# Fitting a minibinder to the surface of an MBL fold metallo-hydrolase

How do you hold on to a surface where carboxylates, small nonpolar side chains and exposed backbone all lie together? Each calls for a different partner, and covering a polar group means replacing the water it loses. That is our problem on this MBL fold metallo-hydrolase from Actinomycetota, at a site made of a helix end, short stretches of strand and several loops.

Here is the target: MDNASYLVSTGGHALLIDAAAEPSRLLEVADELKVKITDVLTTHRHADHVGGLTEVMSATGAPHHASAQDADALPEPVDVTWGQDASVDESRELVTSSPLLEKLGLRYVILRGHTDGGLAVILPAEHAEDGVTHLFPGDSLFPGGVGKTDDNEAFTRLFNDVTARCFTLPDDTVVHPGHGDPTTIGAERPHLDEWRERGW

And here is our 87-residue starting minibinder: MRLEREDIRVVFQGRELKVRFNRFEGGVRVLLLGGRNNLLISWPAAEFRNPDAAEYEVEVEGDRIRVEIESEGEVEIYEVTKEELFR

The structures are computed, and every change in binding reflects how a prediction model rates that variant's interface, so nothing here is measured. Mutations are always in the binder, and we compare each design with the parent sequence, the best one so far.

## The binder's sheet and its margins

We begin with G35→E/I41→F, which is predicted to outperform the starting sequence. Neither position touches the target steadily, before or after. Elsewhere, binder F24 and L39 extend their contacts to target A59 and S97, respectively, and binder S42 gains a hydrogen bond to the S97 backbone, while binder R36 leaves target Q84. Perhaps the binder settles differently. This becomes the parent sequence.

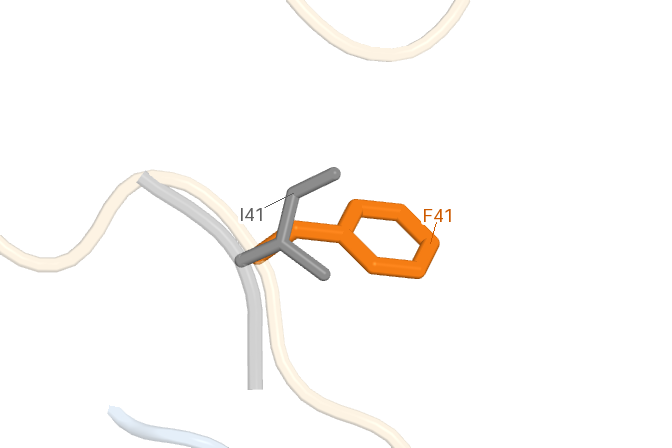
I41→F, with no target residue near enough to draw; close-ups show old side chains in gray, new ones in orange and target residues in blue. In every panel, a dashed line is a polar contact in that particular model; a bond that most other predictions lack is treated as absent in the text.

N22→S/F24→R brings a large loss in predicted affinity. In the parent, N22 on the second strand hydrogen-bonds to target D79 and the G61 backbone, while F24 lies across target A59, T60 and G61. The variant cannot be placed reliably. Serine may be too short, or arginine a poor substitute for a flat nonpolar ring.

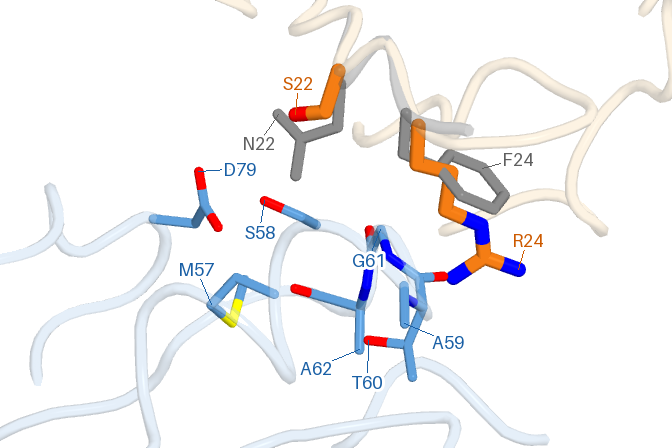
N22→S/F24→R laid onto the parent's pose, with target M57 through A62 and D79.

Relative to the parent, D52→E/E76→V seems to favor complex formation in the model. These binder positions, in a loop and the seventh strand, have no lasting target contact in either form, and binder M1 loses its backbone hydrogen bond to target S58. The contacts don't explain the gain. We carry both mutations forward.

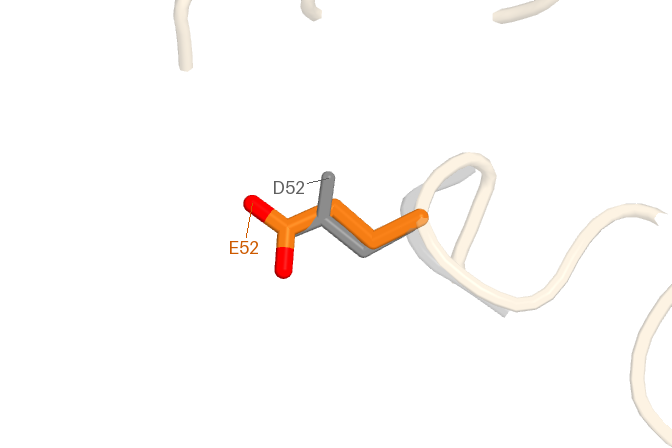
D52→E, with no target residue close enough to be shown.

## Around target D79 and the helix end

R20→Y/N37→F is a large loss for predicted binding. R20, on the second strand, had a salt bridge with target D79, and loop residue N37 sat against target T81, bonded backbone to backbone. No dependable pose remains. Tyrosine cannot supply the charge, and phenylalanine may crowd the backbone pairing.

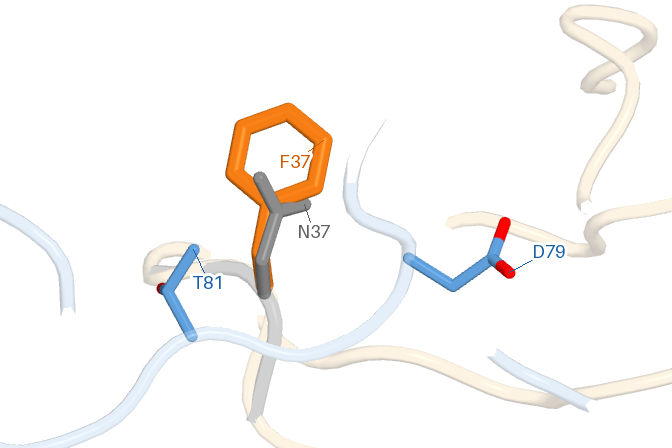
N37→F laid onto the parent's pose, beside target D79 and T81.

Predicted binding with L3→M/R20→M worsens sharply. Binder L3 had rested against M57 in the target helix, and now the whole arrangement is uncertain. Methionine keeps position 3 nonpolar but makes position 20 neutral, so I suspect the missing salt bridge to D79, though we cannot separate the mutations.

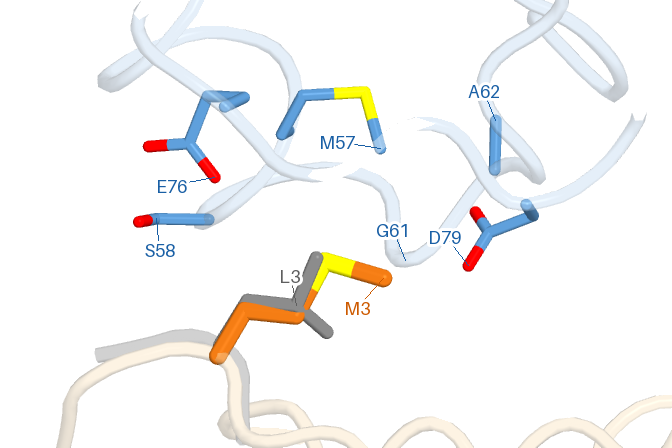
L3→M, with target residues including M57, S58 and G61.

The R2→K/L32→I form is predicted to grip the target more tightly. Lysine only grazes target S58, as arginine did, and position 32 on the third strand stays out of steady contact. Binder S42 even loses its packing against target S97, so the contacts offer no clear reason. This is our new parent sequence.

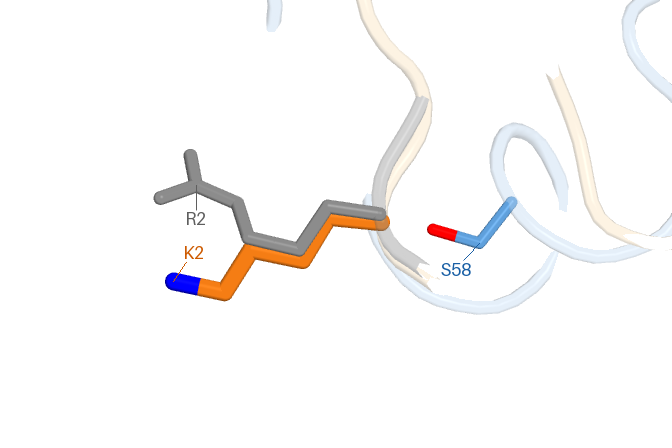
R2→K beside target S58.

## The loops facing target V80 and S97

N37→V/L39→Q is predicted to underperform the parent. V37 touches target W82, but the backbone pairing with T81 is gone. Where L39 nestled against target V80, T96 and S97, glutamine merely brushes S97. Binder N22 and R29 also change hydrogen-bond partners. A polar amide probably suits this partly nonpolar patch less well than leucine.

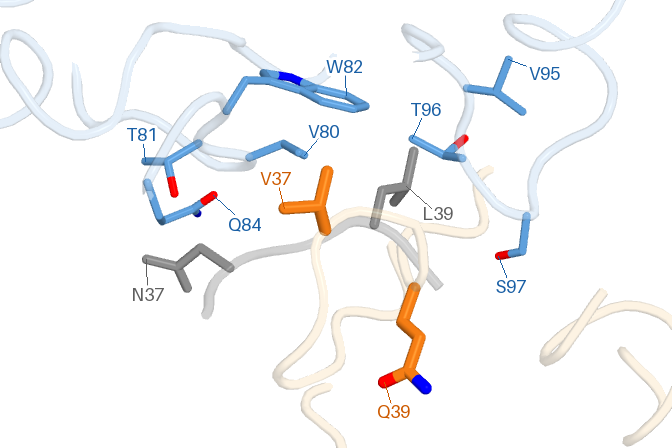
N37→V/L39→Q, with target residues including V80, T81, W82, T96 and S97.

R20→E/N38→Y gives a steep drop in predicted affinity, with no trustworthy pose. Loop residue N38 had only skimmed target V80, whereas R20 paired with D79. Glutamate would set acid against acid, and each replacement of R20, neutral or negative, plausibly suffers from losing that positive charge.

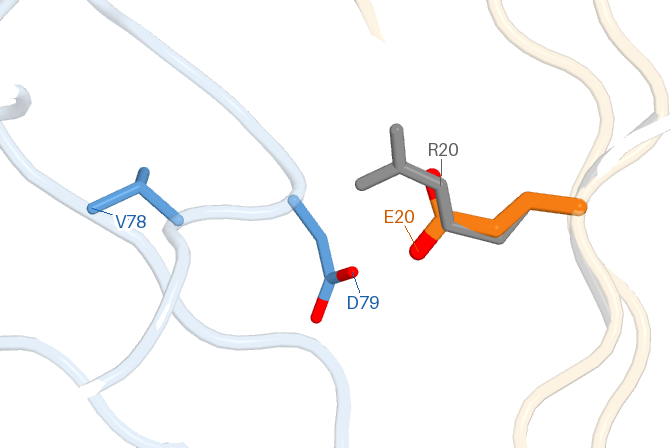
R20→E laid onto the parent's pose, near target V78 and D79.

Relative to the parent, L33→Y/L39→E seems to strongly disfavor complex formation, and the model finds no convincing placement. L33, on the third strand, had lightly touched target D79 and V80, where tyrosine may be too bulky. Glutamate at 39, like glutamine earlier, would put a polar group where leucine covered V80 and T96.

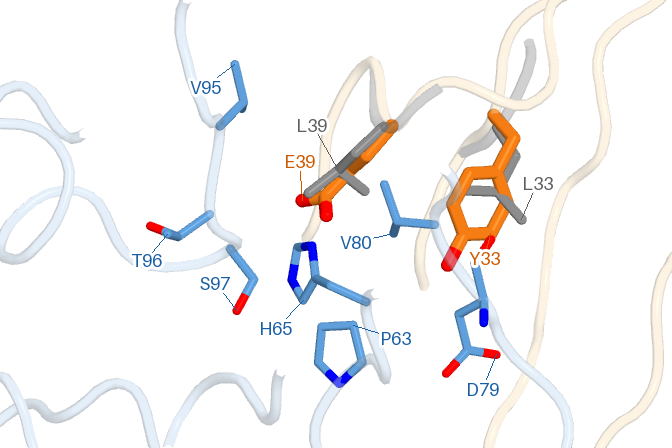
L33→Y/L39→E laid onto the parent's pose, with target residues including D79, V80, T96 and S97.

K2→V/R36→I is a major loss for predicted binding. Position 2 still just reaches target S58. I36 keeps the backbone hydrogen bond to target T81 but drops the one to Q84. Binder R29 and L39 lose contacts with S97, and N37 its packing on T81. New contacts form, including a salt bridge from binder E47 to target K36, but apparently don't compensate.

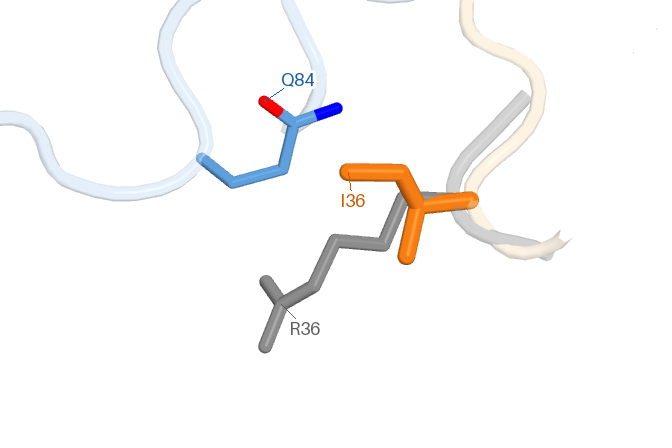
R36→I beside target Q84.

Predicted binding with S42→A/L85→V improves. On the fourth strand, serine's hydrogen bond to the target S97 backbone gives way to alanine resting against that residue. Loop position 85 remains without steady contact, and binder N37 loses its packing on T81. A methyl group may be cheaper to bury than a hydroxyl, though either mutation could be responsible. We keep both.

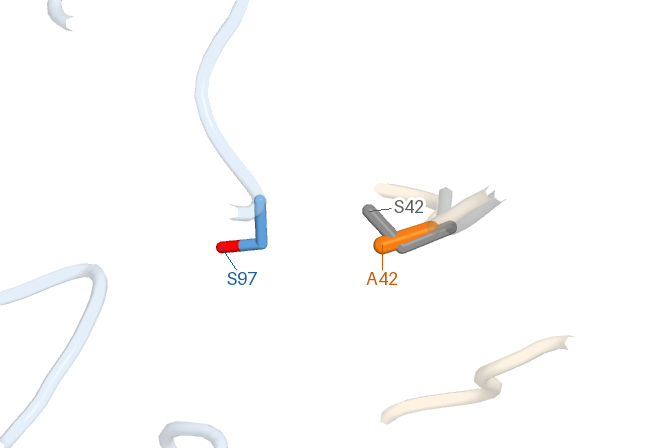
S42→A beside target S97.

## Across target G61 and its neighbors

The E25→D/R29→S form is predicted to grip much less tightly. From the third strand, R29 had lain over target G61 and hydrogen-bonded to S97 and the T38 backbone. Serine reaches only the G61 backbone. D25 retains the backbone pairing with target S58 but loses the packing there. Binder R5 also loses its salt bridge to target E76, while R20 gains a bond to the V78 backbone. Shorter side chains seem to span too little.

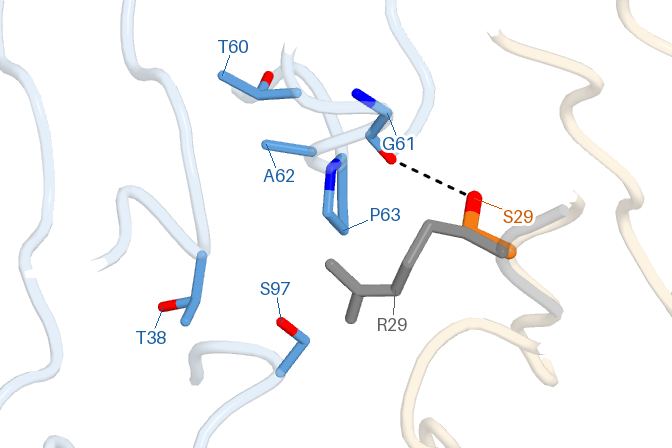
R29→S, with target residues including T38, G61 and S97.

R29→E/L31→I is predicted to fall far below the parent, and its position on the target is unresolved. Glutamate cannot donate hydrogen bonds as arginine does. L31, on the same strand, had fitted against target P63 and D79, and isoleucine's earlier branch may disturb that fit.

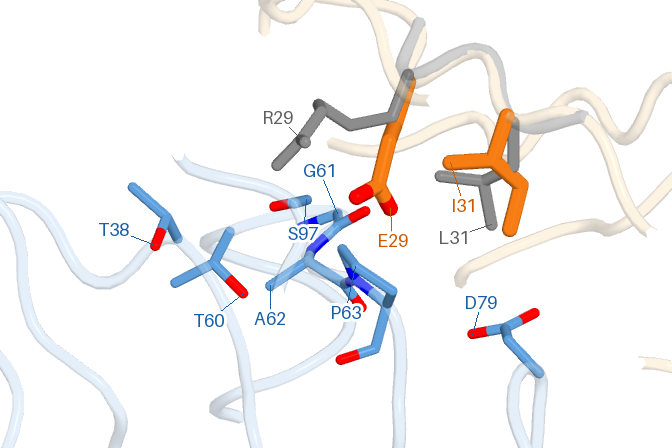
R29→E/L31→I laid onto the parent's pose, with target residues including T38, G61, P63, D79 and S97.

M1→Q/R29→S shows a large predicted affinity loss. Where methionine hardly met target S58, Q1 makes a backbone hydrogen bond. But S29 again bonds only to the G61 backbone, binder R5 again loses target E76, and binder L39 leaves S97. Seeing this with a different partner mutation points toward the loss of R29.

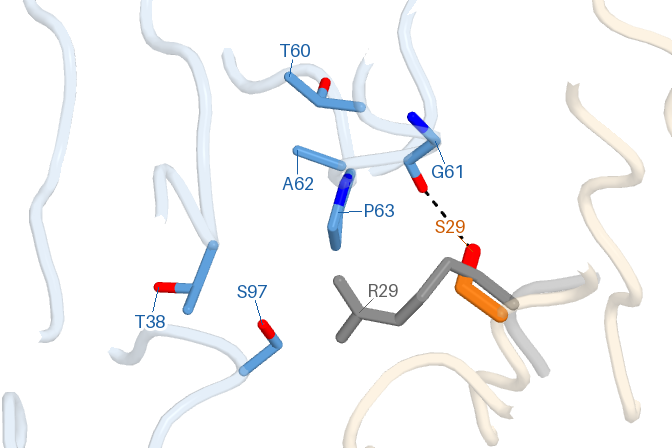
R29→S, with target T38, T60 through P63, and S97.

Relative to the parent, R15→E/F24→Y seems to strongly disfavor the modelled complex. Position 15, on the second strand, makes no steady contact either way, and tyrosine covers target A59 through G61 as phenylalanine did. Yet binder E25 lets go of target S58, and L39 of S97, while contacts appear with target K36, T96 and S97. The hydroxyl or the distant charge reversal may shift the binder.

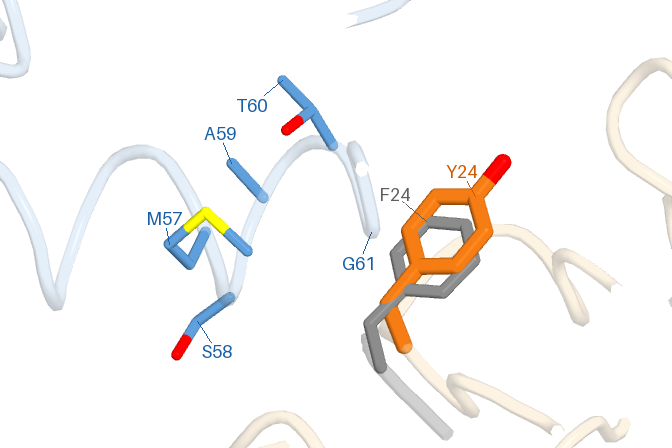
F24→Y against target M57 through G61.

N22→Y/R36→L is a heavy loss for predicted binding, leaving no credible pose. The parent hydrogen-bonds to target D79 through N22 and to T81 through the R36 backbone. Leucine could keep a backbone bond, as isoleucine did, but tyrosine, like serine, may be the wrong length to replace asparagine.

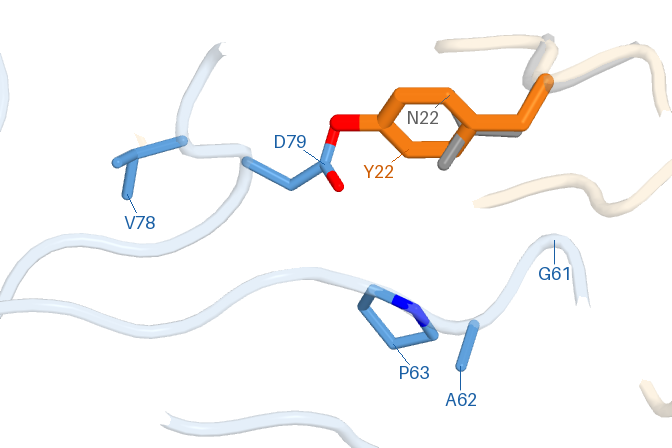
N22→Y laid onto the parent's pose, with target residues including G61, P63 and D79.

## What this surface asks for

The best design carries R2→K/L32→I/G35→E/I41→F/S42→A/D52→E/E76→V/L85→V. Its interface is confidently modelled, and its predicted binding is far better than at the start.

Its sequence is: MKLEREDIRVVFQGRELKVRFNRFEGGVRVLILGERNNLLFAWPAAEFRNPEAAEYEVEVEGDRIRVEIESEGEVVIYEVTKEEVFR

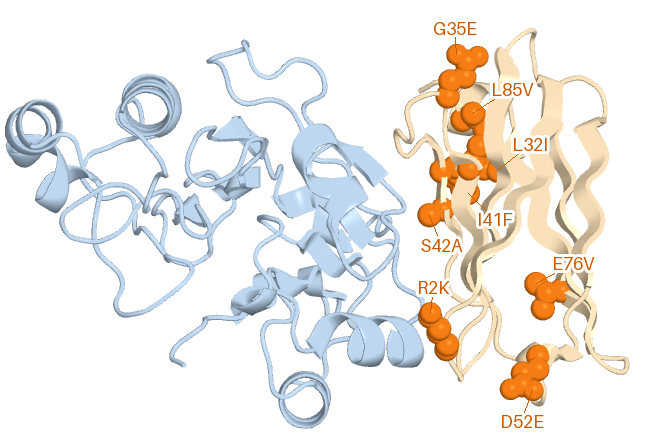
The final complex, with the target pale blue, the binder pale orange and mutated side chains as orange spheres.

Mutations always came in pairs, so single-position lessons are inferences. The predictions favor meeting target D79 with positive charge and hydrogen-bond donors: binder R20, N22 and R5, which also pairs with target E76 and was never mutated. They favor a long donor, R29, reaching across target G61 to T38 and S97.

They also favor nonpolar side chains on the patches between: binder L3 on target M57, F24 over A59 through G61, L31 on P63, L39 against V80 and V95 through S97, and a small A42 beside S97. Backbone hydrogen bonds secure the edges, from binder L3 and E25 to target S58, and from binder R36 and N37 to target T81.

By these predictions, avoid removing the arginines at 20, 29 or 36, making 39 polar, or resizing 22, and be wary of even an added hydroxyl at 24. The predicted gains come from mutations mostly at or beyond the rim, with the central side chains left in place.